Antibody side chains at the surface of an acyl carrier protein

The starting design is an antibody Fv set against an acyl carrier protein from Streptosporangiales. The structures and binding effects described here are a prediction model's presumably reasonable guesses, and none is measured.

Target: MTISLNDMVEIWREVLMVDDVGPRSDFFDLGGHSLTATRIVQRVEQACGVRLPVSAVHDHPTPEALTALLGTPRFTGR

Starting design: VH: QVQLVQSGAEVKKPGSSVKVSCEASGVTFDNDTVSWVRQAPGQGLEWMGGILPISGRTNYAQKFQGRVTITADGLTSTVYMELSRLRSEDTAVYFCARESYYDGPAPFGMDIWGQGTMVTVSA VL: DIQMTQSPSSLSASVGDRVTITCRASQSILRTLNWYQQKPGKAPSLLIFSASNLQSGVPSRFSGSGSGTDFTLTISSLQPEDFATYYCQQTFRSPYTFGQGTKVEIK

Numbering runs sequentially along each chain. The light chain faces the target's acidic Asp7, Glu10 and Glu14 and also reaches Arg43 and Gln46. Heavy-chain CDR-H2 lies by the target's Met17 loop, while CDR-H3 meets the helix carrying Arg39 and Gln42.

Step 1. Light-chain Arg93Asn ranks worse than the starting design. Arg93 lies against the target's Glu10 and forms a salt bridge with it, which a short, neutral asparagine cannot do. That loss is a plausible cause, though the variant cannot be placed reliably on the target.

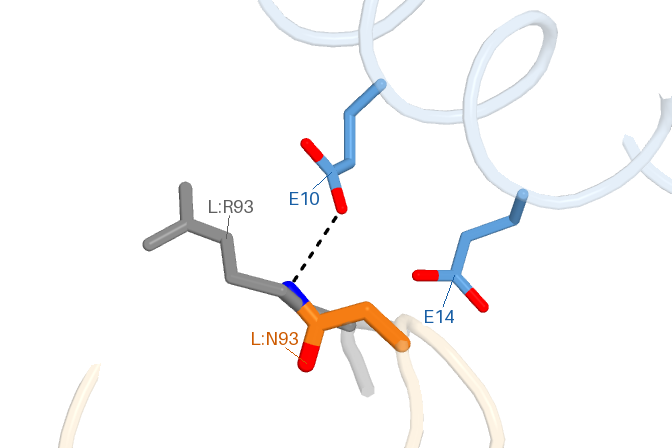
Light-chain Arg93Asn near target Glu10 and Glu14, with the old side chain gray, the new one orange and target residues blue. Each close-up shows one of several predicted models, with close polar atoms joined by dashes; the discussion ignores those that don't recur across predictions.

Step 2. Heavy-chain Ile51Val and Pro105Thr, with light-chain Leu30Ile, are disfavored by the calculation. The original heavy-chain residues only graze the target's Met17 and Arg51, respectively, while Leu30 rests against its Asp7 and Ala47. The variant's position is uncertain, and no single swap can be blamed.

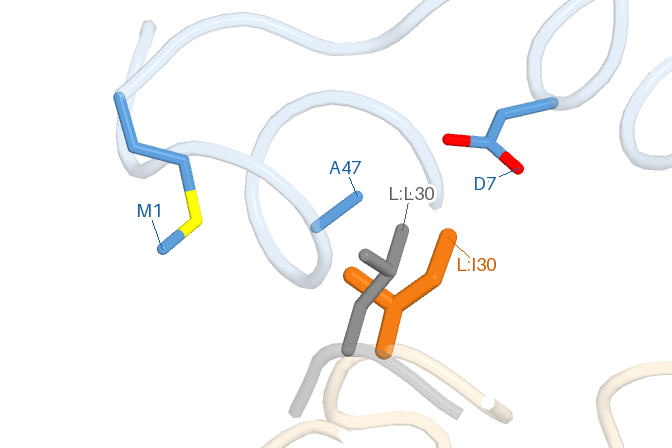
Light-chain Leu30Ile beside target Met1, Asp7 and Ala47.

Step 3. Heavy-chain Leu52Ile and Tyr102Ile, with light-chain Leu30Ile, make the design less likely to bind, by the model. Leu52 originally touches the target's Met17, and Tyr102 has a backbone hydrogen bond to its Gln42. Isoleucine branches close to the backbone and may suit these loops poorly, but there is no dependable pose to check.

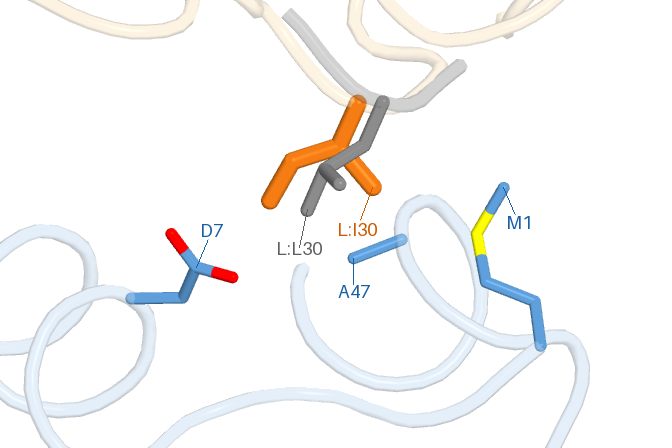
Light-chain Leu30Ile with target Met1, Asp7 and Ala47.

Step 4. Heavy-chain Gly104Asp and Ala106Pro, with light-chain Ser94Leu, rank far better, and all are carried forward. Asp104 turns glycine's glancing contact into a salt bridge with the target's Arg51. Pro106 settles against the target's Gln42, where alanine made no lasting contact. Leu94 trades serine's hydrogen bonds to the target's Glu14 for nonpolar contact with it. Charge pairing, a stiffer loop and added burial could each contribute, apparently outweighing lost backbone hydrogen bonds to the target's Arg39 and Arg43.

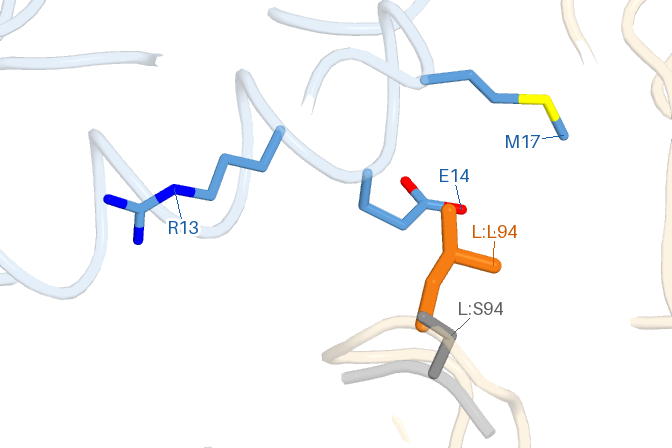
Light-chain Ser94Leu among target Arg13, Glu14 and Met17.

Step 5. Heavy-chain Thr33Met is predicted to boost binding and joins the best design so far. This CDR-H1 position gives up a hydrogen bond to the target's Arg39 and instead meets its Met17, which heavy-chain Asn59 now touches too. Heavy-chain Phe108 and light-chain Thr91 gain contacts with the target's Arg43. A flexible, nonpolar side chain seems a good partner for the target's methionine.

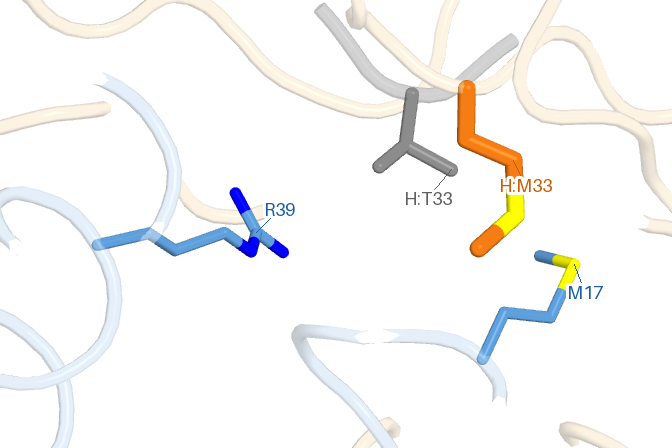
Heavy-chain Thr33Met with target Met17 and Arg39.

Step 6. Heavy-chain Met33Tyr, Asp103Ser and Phe108Gln are strongly disfavored by the calculation. Asp103 only brushes the target's Gln42, but Met33 covers its Met17, and Phe108 spans its Arg39, Gln42, Arg43 and Gln46. Replacing either of these nonpolar residues could be costly, although the model finds no trustworthy placement for the variant.

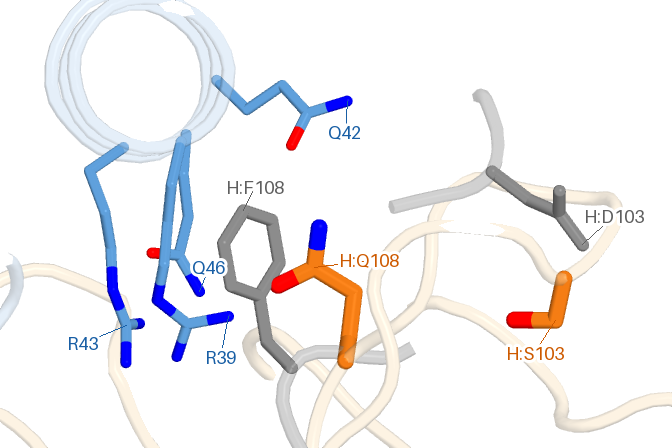
Heavy-chain Phe108Gln and Asp103Ser, laid onto the earlier design's pose, with target Arg39, Gln42, Arg43 and Gln46.

Step 7. Heavy-chain Phe108Thr, with light-chain Phe92Tyr and Arg93Lys, ranks far worse. Thr108 hydrogen-bonds to the target's Gln46 but leaves the rest of the ring's footprint uncovered. Tyr92 exchanges close contact with the target's Asp7 for a hydrogen bond, and Lys93 touches its Glu10 without the salt bridge. The new hydrogen bonds apparently cannot offset the combined losses.

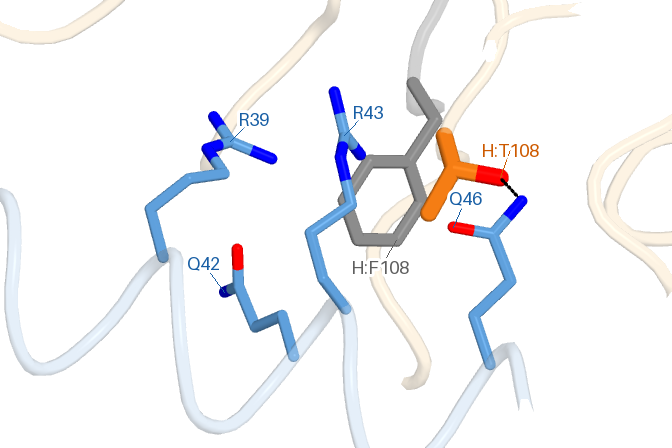
Heavy-chain Phe108Thr facing target Arg39, Gln42, Arg43 and Gln46.

Step 8. Heavy-chain Gly50Leu is predicted to diminish binding sharply. Leucine presses against the target's Met17, which glycine only skims. However, heavy-chain Met33 loses its contact there, and heavy-chain Arg57 lets go of the target's Val18 and Leu30. The added bulk probably displaces better-placed neighbors.

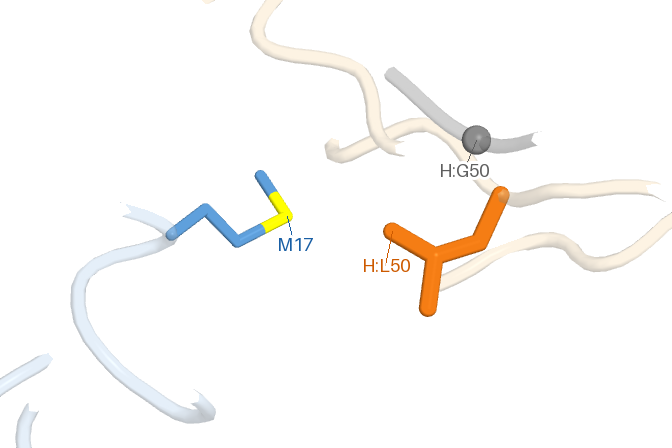
Heavy-chain Gly50Leu next to target Met17.

Step 9. With heavy-chain Phe108Ile, the design is much less likely to bind, by the model. Isoleucine still meets the target's Gln42, Arg43 and Gln46 but misses Arg39, and light-chain Thr91 loses a hydrogen bond to Arg43. This lone swap suggests that being nonpolar is not enough here: a broad, flat ring seems to fit these long target side chains better.

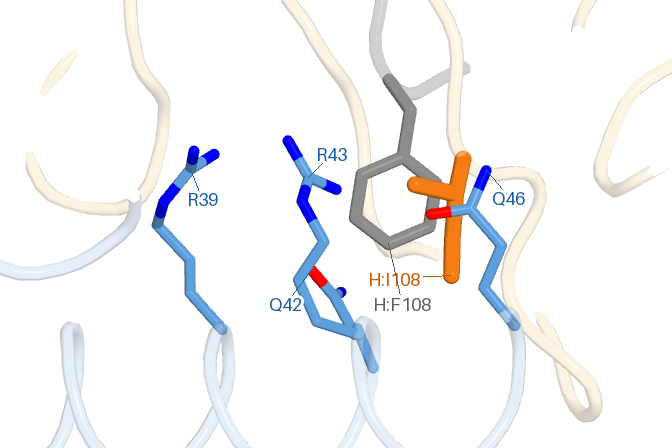
Heavy-chain Phe108Ile against target Arg39, Gln42, Arg43 and Gln46.

Step 10. Heavy-chain Ser55Asp is favored by the calculation and is kept. Serine has no stable partner, whereas aspartate rests against the target's His33 and hydrogen-bonds to it, a natural pairing for a carboxylate. Heavy-chain Arg57 also gains a hydrogen bond to the target's Gly31 backbone. Anchoring CDR-H2 to this loop may explain the gain, despite some lost contact with the target's Met17, Val18 and Ala47.

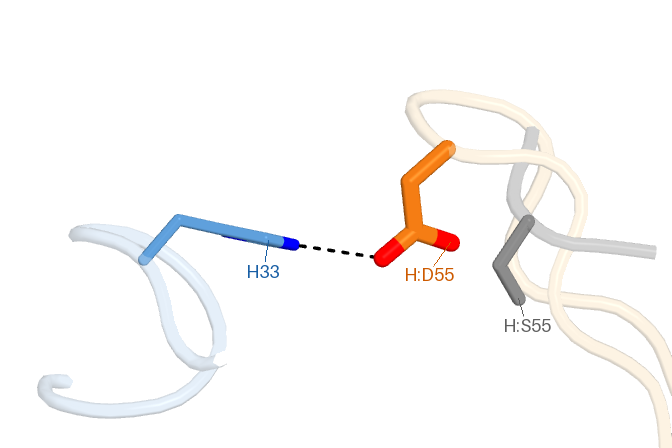
Heavy-chain Ser55Asp beside target His33.

Step 11. Heavy-chain Leu52Pro and Arg57Val, with light-chain Thr32Ser, rank far worse than the best design so far. Leu52 and Thr32 make only light contact, but Arg57 hydrogen-bonds to the target's backbone at Leu16, Leu30 and Gly31, which valine's side chain cannot do. Proline may also distort CDR-H2. With the variant's pose unresolved, both explanations are tentative.

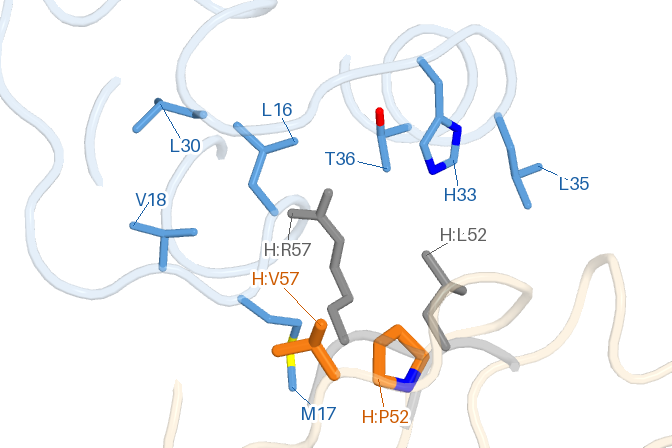
Heavy-chain Arg57Val and Leu52Pro amid target Leu16, Met17, Leu30 and His33.

Step 12. The calculation heavily disfavors heavy-chain Gly50Phe. A large ring replaces the glycine lying just off the target's Met17, and no reliable pose emerges. As with leucine, crowding is the likely cause.

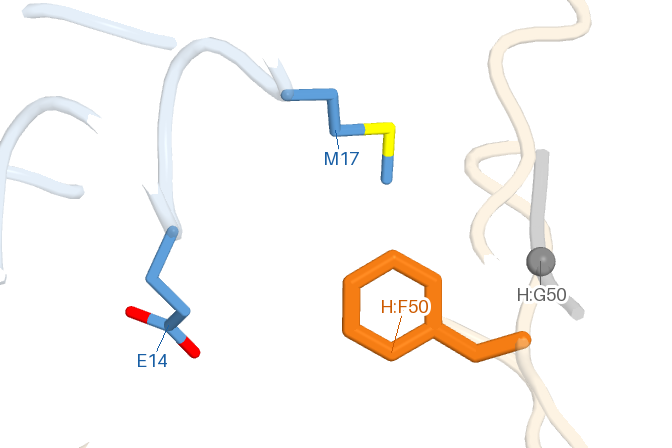
Heavy-chain Gly50Phe near target Glu14 and Met17.

Step 13. Heavy-chain Asp55Phe and Phe108Arg, with light-chain Leu94Arg, are predicted to diminish binding greatly. Arg94 leaves the target's Met17 but gains salt bridges to its Glu14 and Asp19. Phe55 touches the target's His33 without the hydrogen bond. Arg108 has no lasting contact, perhaps repelled by the target's Arg39 and Arg43. The new charge pairs do not rescue the combination, and their own value is unknown.

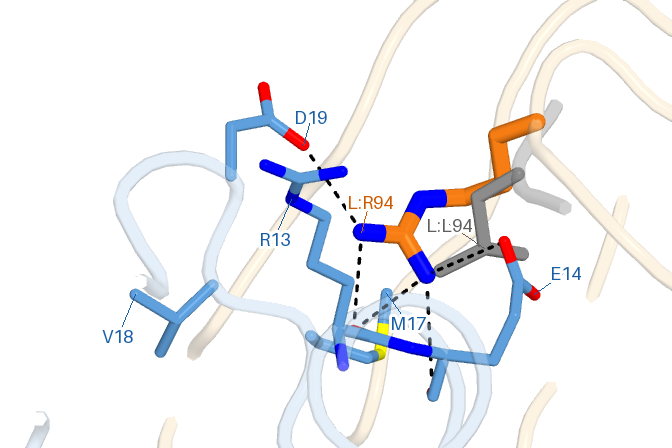
Light-chain Leu94Arg with target Arg13, Glu14, Met17 and Asp19.

Step 14. Heavy-chain Gly50Pro, Ile51Leu and Phe108Tyr rank about the same and are not adopted. Compact Pro50 meets the target's Met17, while Leu51 loses isoleucine's faint contact with it. Tyr108 still covers the target's Arg39, Gln42 and Gln46, dropping Arg43 but hydrogen-bonding to the Gln42 backbone. This fits a preference for a ring at 108 and limited room at 50, though the swaps could offset one another.

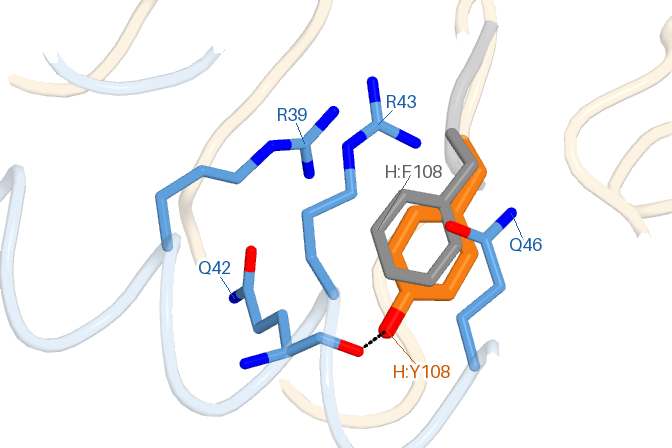
Heavy-chain Phe108Tyr alongside target Arg39, Gln42, Arg43 and Gln46.

Step 15. Heavy-chain Tyr101Asp leaves the design less likely to bind, by the model. Tyrosine lies against the target's Leu35 and Arg39, with a backbone hydrogen bond to Gln42. Aspartate keeps none of this, and heavy-chain Glu99 and Phe108 also lose close contact with Arg39. Despite the target's positive charge here, the ring's surface appears more useful than another acid.

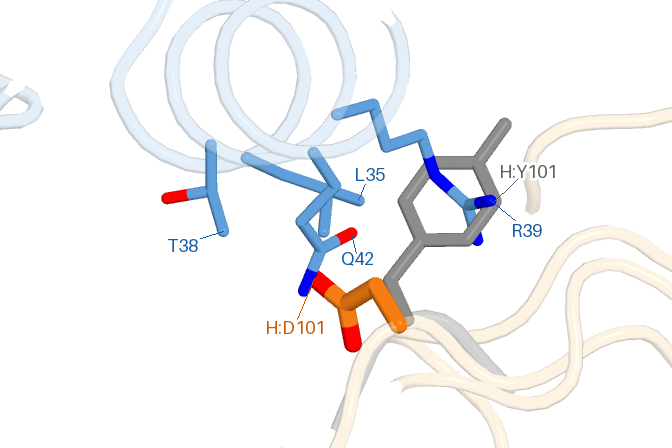
Heavy-chain Tyr101Asp near target Leu35, Thr38, Arg39 and Gln42.

Step 16. Heavy-chain Pro106Ser leaves predicted binding essentially unchanged and is not kept. Contact with the target's Gln42 disappears, as does heavy-chain Asp104's salt bridge to Arg51, while heavy-chain Pro107 gains a backbone hydrogen bond to the target's Arg39. Neither lost contact seems indispensable, so the source of the gain in step 4 remains open.

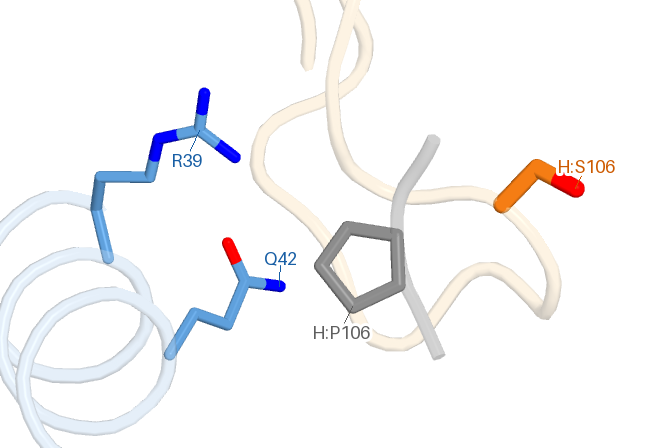
Heavy-chain Pro106Ser with target Arg39 and Gln42.

The best design overall comes from step 10 and carries heavy-chain Thr33Met, Ser55Asp, Gly104Asp and Ala106Pro, plus light-chain Ser94Leu. It ranks far better than the start, and its interface is modelled with confidence.

Final design: VH: QVQLVQSGAEVKKPGSSVKVSCEASGVTFDNDMVSWVRQAPGQGLEWMGGILPIDGRTNYAQKFQGRVTITADGLTSTVYMELSRLRSEDTAVYFCARESYYDDPPPFGMDIWGQGTMVTVSA VL: DIQMTQSPSSLSASVGDRVTITCRASQSILRTLNWYQQKPGKAPSLLIFSASNLQSGVPSRFSGSGSGTDFTLTISSLQPEDFATYYCQQTFRLPYTFGQGTKVEIK

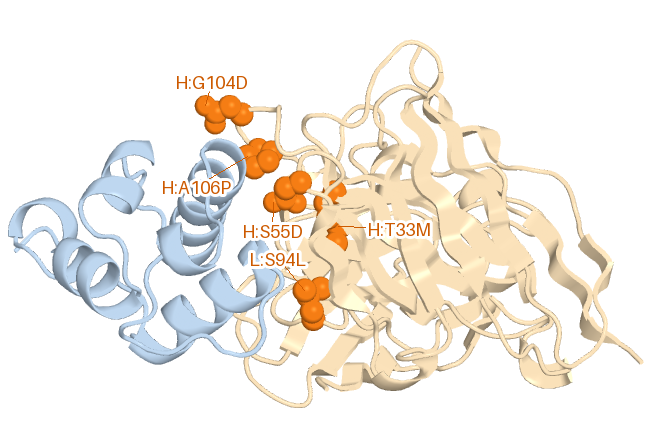
The final complex, with the target pale blue, the binder pale orange and side chains that differ from the start as orange spheres.

Along the target's helix from Leu35 to Gln46, the predictions favor aromatic rings at heavy-chain 101 and 108, with heavy-chain Glu99 pairing with the target's Arg39. Around the target's Met17, they favor methionine at heavy-chain 33 and little bulk at heavy-chain 50. They also favor aspartate at heavy-chain 55 for the target's His33 and arginine at light-chain 93 for its Glu10. Heavy-chain Arg57, which grips the target's backbone, and the trio of heavy-chain Asp104, Pro106 and light-chain Leu94 look worth retaining, though that evidence comes mostly from combined swaps. The predictions argue against large side chains at heavy-chain 50, an acid at 101 and non-aromatic replacements at 108.